The problem at this site on thymidylate kinase, from the Patescibacteria group, is to cover a greasy surface while accommodating the charges around it. Phenylalanine, leucine and isoleucine side chains lie across several target helices, bordered by acidic and basic residues and a loop with exposed backbone. The starting minibinder meets this surface with three helices.

Target sequence: MAHAHRWNRGKLIVVDGSDGVGKGTQVALLVKRLKKDRVRVKTMDFPQYEKNFCGALIRRCLSGTFGNFLNTDPYIASILYAADRFESKTTLEKWLAEGYIVILDRYVSANQMHQGGKIKNARERKKFLAWLDTLEHKALGIPRPDLVLYLHLPVPISLKLLKERRRTHARRKKLDLAERNRRHLENTQKTAIQFLRKNPQWKKITCFNRKVVLSRERIHEMVYEMVKQTLN

Starting binder: MTIEELLKEFEEETDDLKKSNKDVELAILLLKDRLKELEEEGTEEAKKNIKKLKQIIELMEEDVKEKEEEIAKQ

Predicted starting complex, target first:
Amino acid sequence: MAHAHRWNRGKLIVVDGSDGVGKGTQVALLVKRLKKDRVRVKTMDFPQYEKNFCGALIRRCLSGTFGNFLNTDPYIASILYAADRFESKTTLEKWLAEGYIVILDRYVSANQMHQGGKIKNARERKKFLAWLDTLEHKALGIPRPDLVLYLHLPVPISLKLLKERRRTHARRKKLDLAERNRRHLENTQKTAIQFLRKNPQWKKITCFNRKVVLSRERIHEMVYEMVKQTLN
Amino acid sequence: MTIEELLKEFEEETDDLKKSNKDVELAILLLKDRLKELEEEGTEEAKKNIKKLKQIIELMEEDVKEKEEEIAKQ
């Protein structure tokens, strides 16, 4: 075994996308399928609400302790989310060095889309996104993704699904203003489309046909095929 | 301590509790830099964010202090 850290380097695969699309379900299905294929897989979701201090702080902020956190300055929010990921950096680097395929439920992509989406002025948004890239990947050294899967739903469908979740799940699951704020969702999606156009590691998974959401099984097969292509 | 110096100490640290504390200290420094920028803006929106930010920093500083006390017991 010559040099394990250079041999069989792992891949970092991010699952992100439209609110209400079922990112967590798709991560679980993907992980199960890859394990059945005998792929060495690790998974993590962000924020790390249970394990990281900044993750728990973010959860407390989202509960409304300090007012509406979703309208908070994008730089403040981004620093907190980046610190949460930074606390997990050593674990991610270890997994990648050991050759694991690492599947993440959200990542830097969430800051890029949601915090960038708060900034109306295109020049200021570009400045923010450049600052964010420098903070997360250069200053903090958080690993860059090999693939970002953007699970796409049009905003009207996303809003409908979020409203239905409020009626059928725990009363306080996460019915915050940003998930239900149509304008914010539209701006987040516009930022995501910009990343899809400029970044070859970003791939869109269209999770609907006409106006109907595809089944989770159908979406899973699309996700799985895209991942298999990246692994080859 | 500068952000660069703290990042170097973080990368060299092997104790989980000490690493976690250094991460929070780094976040505090970044947030204090943002606080200074917001104070210079002077807008009503900036004032709202300053209030939230000071509360968040205070909680983070309390956590750092508690972890320092825990580390001292090791």

Every structure and outcome here is a computational prediction of the interface, and none comes from an experiment. Each design adds mutations to the template, meaning the best binder so far, and is compared with it.

The first design combines S20N in helix 2 with I56V in helix 3, and the predicted effect is negative. In the template, binder Ser20 hydrogen-bonds to target Glu87, while Ile56 rests against target Phe66 and Leu80. The variant has no reliable modelled placement. A bulkier residue at 20 or the loss of a carbon at 56 could be responsible, and the pair cannot be separated.

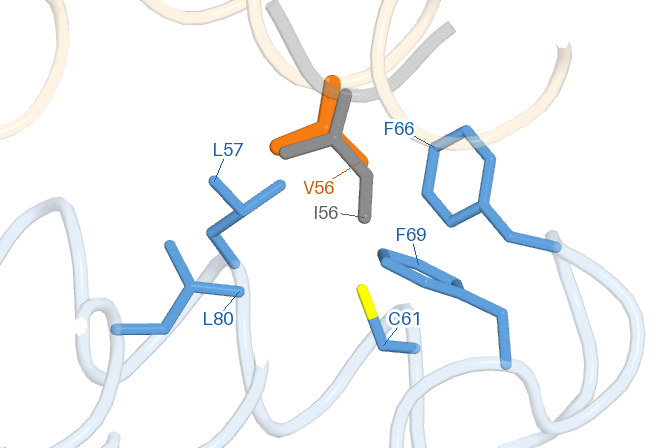
I56V beside target Leu57, Phe66 and Leu80, with the old side chain gray, the new one orange and target residues blue. Dashes in these pictures mark polar contacts in a single prediction; the discussion ignores those that don't recur across predictions.

E11N, in helix 1, is predicted to be neutral. Binder Glu11 forms a salt bridge with target Lys89 but also sits near the like charge of target Glu93. Asn11 makes no persistent contact, so the attraction and repulsion it removes may roughly cancel. The template keeps Glu11.

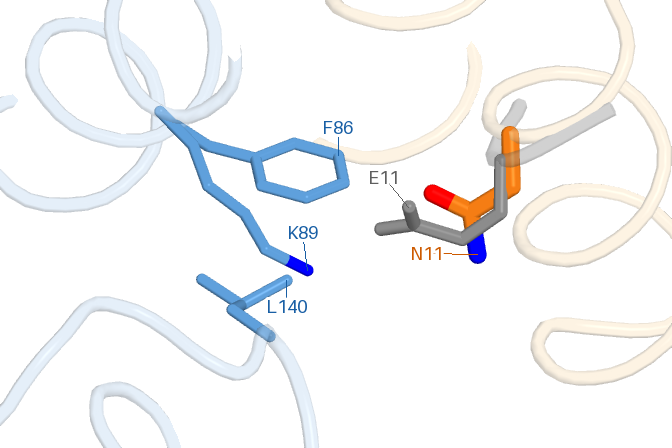
E11N near target Phe86, Lys89 and Leu140.

With L7I in helix 1 and Q55K in helix 3, the binder is predicted to bind much better. Ile7 touches target Phe86 and Leu140 as leucine did, and Lys55 lies against target Phe66 as glutamine did. Binder Phe10 gains a contact with target Glu87. Helix 1 may sit more snugly, but so small a change in contacts does not explain the size of the gain or assign it to either mutation. Both enter the template.

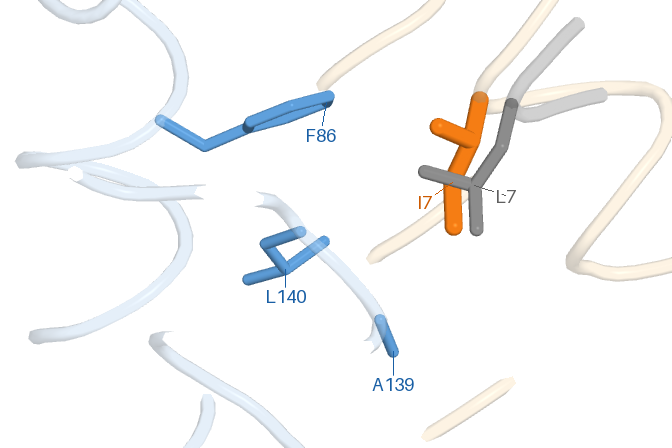
L7I with target Phe86, Ala139 and Leu140.

M60A and D63E, both in helix 3, are together predicted to destabilize the complex strongly. Binder Met60 reaches target Leu57 and Leu80, whereas Ala60 contacts only target Phe53, which residue 63 touches in either form. Helix 1 also shifts: Ile7 and Phe10 leave target Phe86, and new contacts form around target Thr134 and Ala139. Lost hydrophobic filling at 60 is a plausible cause, though Glu63 may contribute.

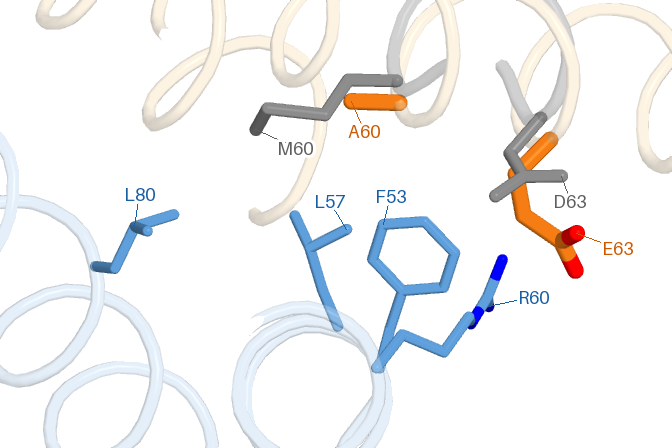
M60A and D63E among target Phe53, Leu57, Arg60 and Leu80.

L53I leaves predicted binding about the same. Either isomer in helix 3 meets target Ile76, suggesting that this contact tolerates a change in branching when size and hydrophobicity are preserved. Leu53 stays.

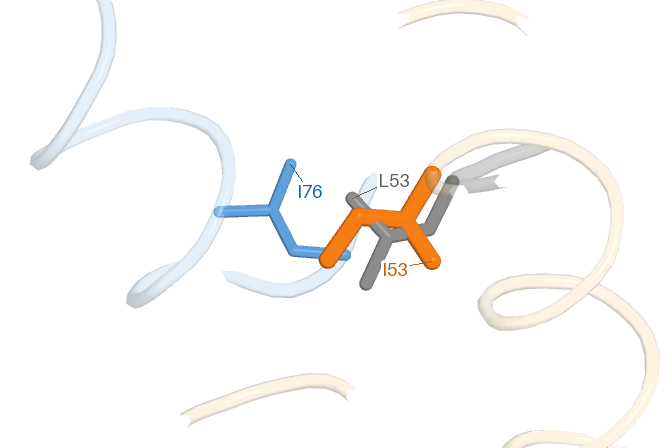
L53I next to target Ile76.

For K52Y, in helix 3, the predicted effect is large and positive. Binder Lys52 hydrogen-bonds to the target loop at Asn71, Thr72 and the backbone of Asn68. Tyr52 gives up those bonds and lies against Phe66, Gly67 and Phe69 of the same loop, while binder Asn49 gains a hydrogen bond to target Thr72. The ring probably buries nonpolar surface that a flexible lysine covers poorly, and exposed hydrogen bonds can be cheap to lose because water replaces them. Tyr52 joins the template.

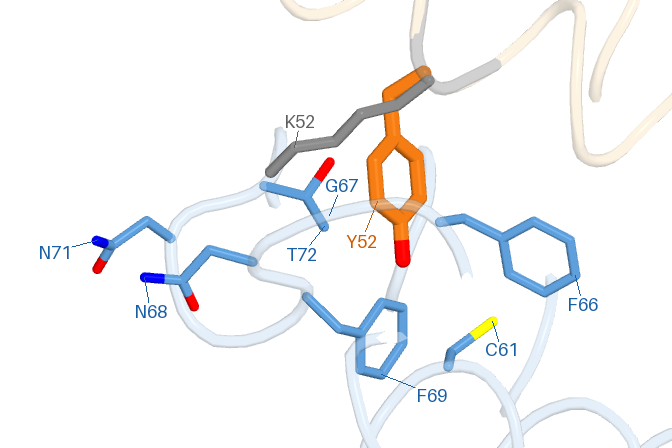
K52Y along the target loop, including Phe66, Gly67, Asn68, Phe69 and Thr72.

L30K, in helix 2, is predicted to be highly deleterious. Binder Leu30 sits against target Ile79 and Leu135, and with lysine there the complex has no dependable modelled arrangement. The likely cause is the cost of stripping water from a charge and placing it among hydrocarbon side chains. The template retains leucine.

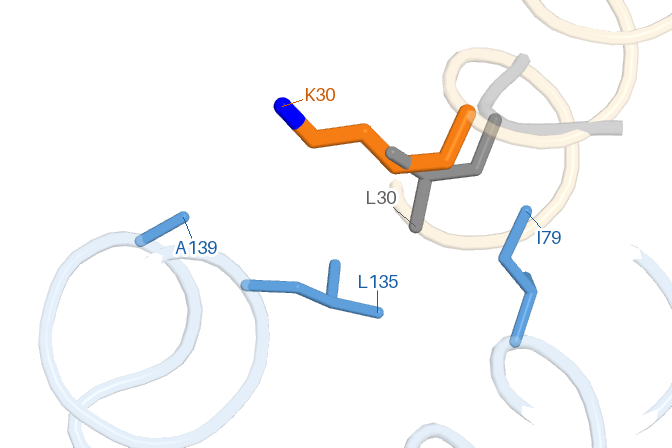
L30K facing target Ile79, Leu135 and Ala139.

The design with I56L is predicted to bind about as well as the template. Leu56 keeps the contact with target Leu80 and exchanges Phe66 for Leu57, and a salt bridge appears between binder Asp63 and target Arg60. One hydrophobic partner seems to substitute for another, and the extra ion pair brings no evident net gain. Ile56 remains.

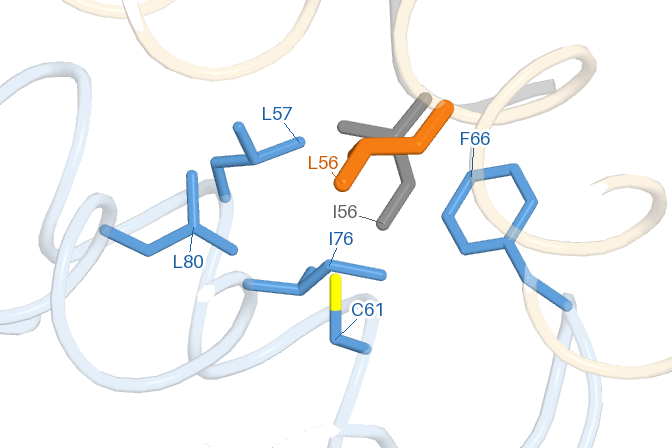
I56L among target Leu57, Phe66, Ile76 and Leu80.

S20I is predicted to destabilize the complex substantially. The serine's hydrogen bond to target Glu87 gives way to a glancing contact from isoleucine. Binder Ile7 and Phe10 lose target Phe86, and Phe10 also loses Glu87; new contacts, including binder Asp23 with Phe86, do not make up for this. A bulky nonpolar group beside the target carboxylate may disturb the seating of helices 1 and 2. It is not kept.

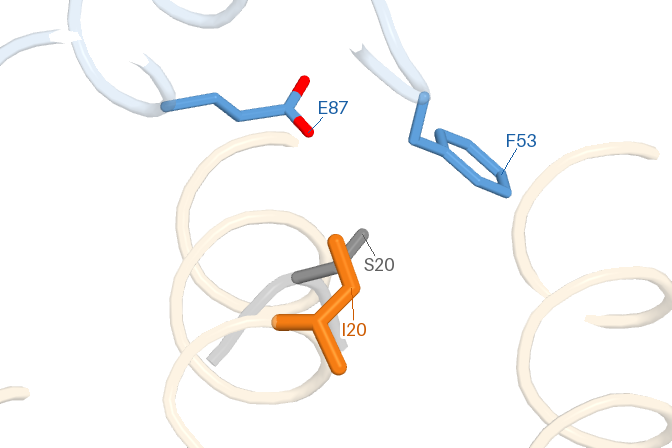
S20I near target Phe53 and Glu87.

For S20G, the predicted effect is negligible. Gly20 only grazes target Phe53 and Glu87. Elsewhere, binder Asn49 loses its hydrogen bonds, Tyr52 gains target Thr72, and Asp63 trades target Phe53 for a salt bridge with Arg60. Since glycine also lacks the hydroxyl, the serine's hydrogen bond looks dispensable, and isoleucine's problem is more likely its bulk. Ser20 stays in the template.

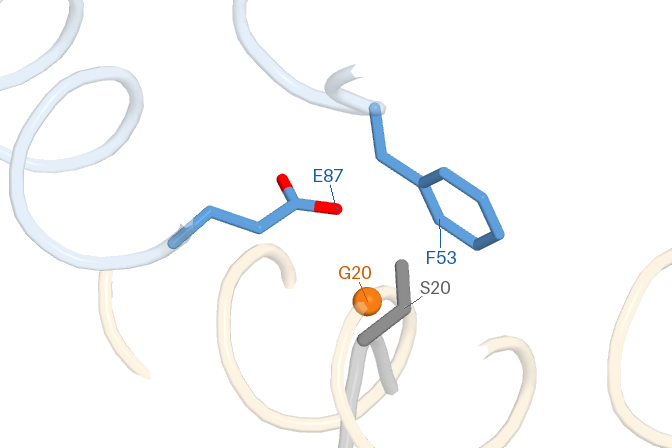
S20G near target Phe53 and Glu87.

Pairing D23E in helix 2 with L53M gives a design predicted to bind much worse. Binder Asp23 touches target Ala83 and Glu87, an uneasy meeting of two acids. Glu23 keeps that repulsion and moves from Ala83 to Phe86, while Met53 preserves the contact with target Ile76. Binder Ile7 loses target Phe86 and Leu140. The longer acid may crowd helix 1 away, but a cost from methionine cannot be excluded, and neither is kept.

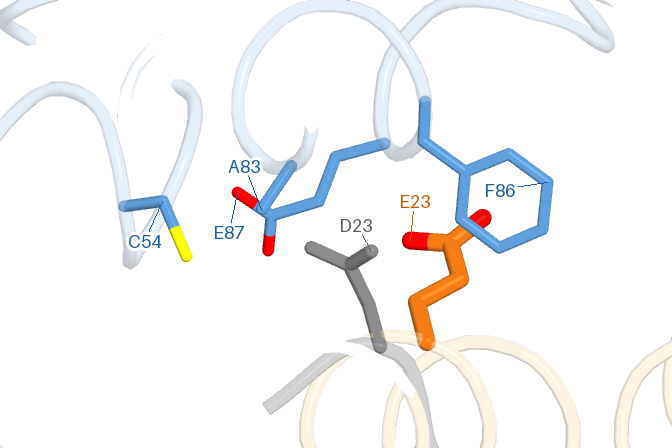
D23E with target Ala83, Phe86 and Glu87.

L26K in helix 2 and K67R in helix 3 have a strongly negative predicted effect. Like the leucine, Lys26 touches target Phe86, and it adds Leu140 and a hydrogen bond to the target's Ala139 backbone. Residue 67 merely brushes target Phe53 before and after. Binder Ile7 and Phe10, however, both lose Phe86. Lysine may gain its contacts at the expense of this hydrophobic cluster, although its effect is not isolated. The template is unchanged.

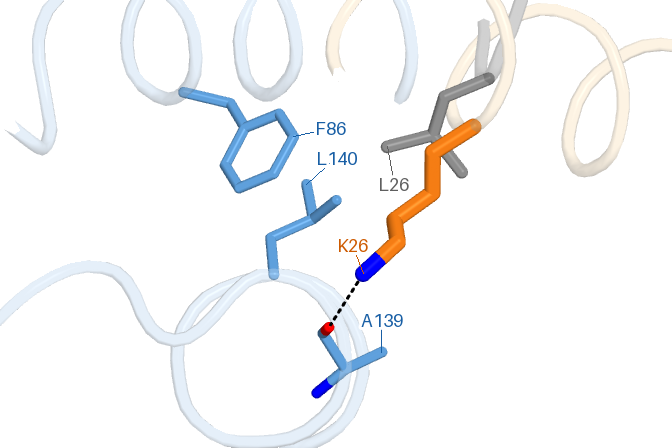
L26K beside target Phe86, Ala139 and Leu140.

D23Y with L53K is predicted to be severely deleterious. The binder's Asp23 lay against target Ala83 and Glu87 and its Leu53 against target Ile76, but the variant cannot be placed with confidence. Tyrosine may be too large for its space, and lysine brings charge to a hydrophobic contact. Either could suffice, and both are discarded.

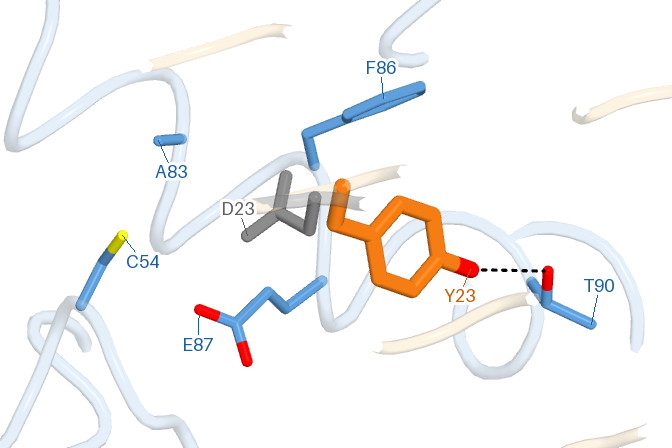
D23Y amid target Cys54, Ala83, Phe86, Glu87 and Thr90.

L38A, in helix 2, is predicted to weaken binding sharply. Binder Leu38 only skims target Asp73 and Ile76, and alanine has no lasting contact. Binder Asn49 loses its hydrogen bonds to target Thr72 and Asp73 and meets Ile76, while Tyr52 loses target Gly67. Those hydrogen bonds also vanished with S20G at no apparent cost, so the contacts explain little. Leu38, which stays, may instead brace the binder's own helices.

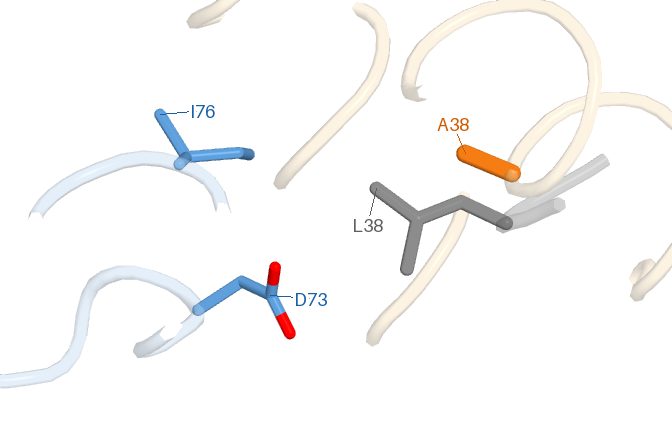
L38A near target Asp73 and Ile76.

The helix 2 pair L31V and L38F is also predicted to bind far worse. Binder Leu31 sits firmly against target Ile76 and Ile79, which the shorter valine hardly reaches. Phe38 makes fuller contact with target Asp73 than leucine did, while binder Asn49 loses that residue altogether. An underfilled hydrophobic patch and a ring displacing a polar partner are both plausible costs. Both leucines remain.

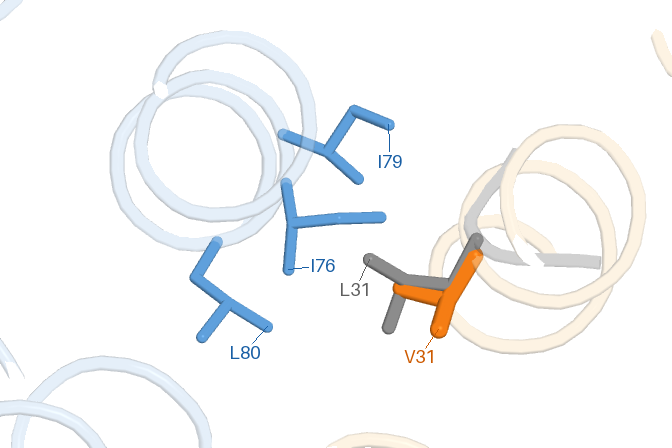
L31V opposite target Ile76, Ile79 and Leu80.

D23N together with L59E in helix 3 is predicted to stabilize the complex. Asn23 removes the charge repulsion with target Glu87 and hydrogen-bonds to both that residue and the backbone of target Ala83. Binder Leu59 touched target Arg60 and Phe66; Glu59 keeps Phe66 and forms a salt bridge with Arg60. Binder Tyr52 and Ile56 also gain target Thr72 and Leu57, respectively, while Asn49 loses its bond to Thr72. Each mutation improves the charge match, so either or both may explain the gain. Both pass into the template.

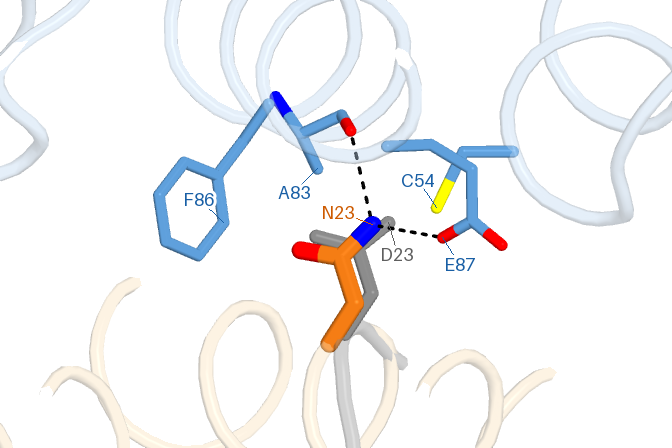
D23N with target Ala83, Phe86 and Glu87.

R34M in helix 2 with N49L in helix 3 has a large negative predicted effect. Binder Arg34 forms a salt bridge with target Asp73 and leans on Tyr75, while Asn49 hydrogen-bonds to the Asp73 backbone. The variant finds no well-defined position on the target. Making both residues nonpolar probably leaves Asp73 without partners, though their separate shares are unknown. Neither is adopted.

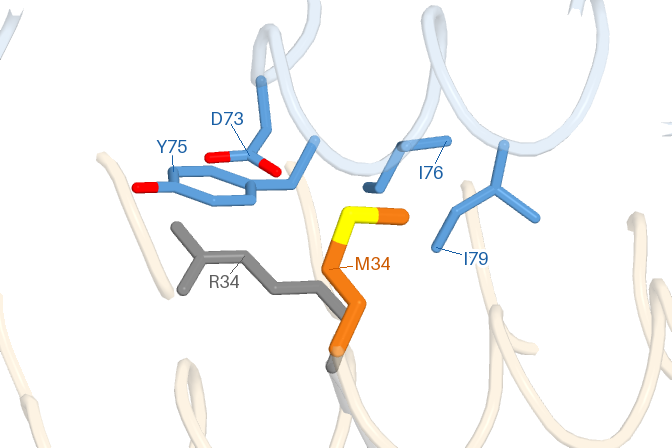
R34M, laid onto the earlier design's pose, near target Asp73, Tyr75, Ile76 and Ile79.

The best design overall carries L7I, D23N, K52Y, Q55K and L59E. It has a confidently modelled interface and is predicted to bind far better than the starting binder.

Final binder: MTIEELIKEFEEETDDLKKSNKNVELAILLLKDRLKELEEEGTEEAKKNIKYLKKIIEEMEEDVKEKEEEIAKQ

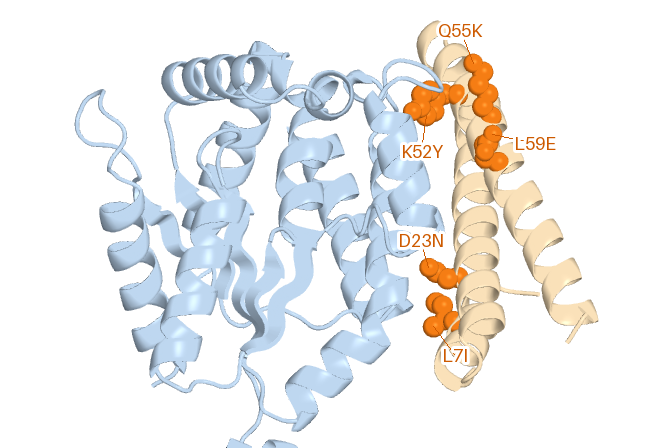
The whole final complex, with the target pale blue, the binder pale orange and side chains that differ from the start as orange spheres.

Against this target, the predictions favor a well-filled hydrophobic center. Binder Leu30, Leu31 and a leucine or isoleucine at 53 cover target Ile76, Ile79 and Leu135. Isoleucine or leucine at 56, along with Met60, covers target Leu57 and Leu80. On one flank, binder Ile7, Phe10 and Leu26 gather around target Phe86, and several of the poorest designs break up that group. On the other, tyrosine at 52 suits the target's Phe66 and Phe69 loop, the clearest gain from a single mutation.

Around the edge, the predictions favor matched polar partners, on evidence from paired mutations: binder Asn23 beside target Glu87, Glu59 opposite target Arg60, and Arg34 with Asn49 at target Asp73. Binder position 20 is best kept small and Leu38 retained, while the salt bridge from 11 appears optional. The clearest things to avoid are lysine at 30, isoleucine at 20 and alanine at 38. With less certainty, the predictions also disfavor lysine at 26 or 53, shorter side chains at 31, 56 or 60, and larger ones at 23.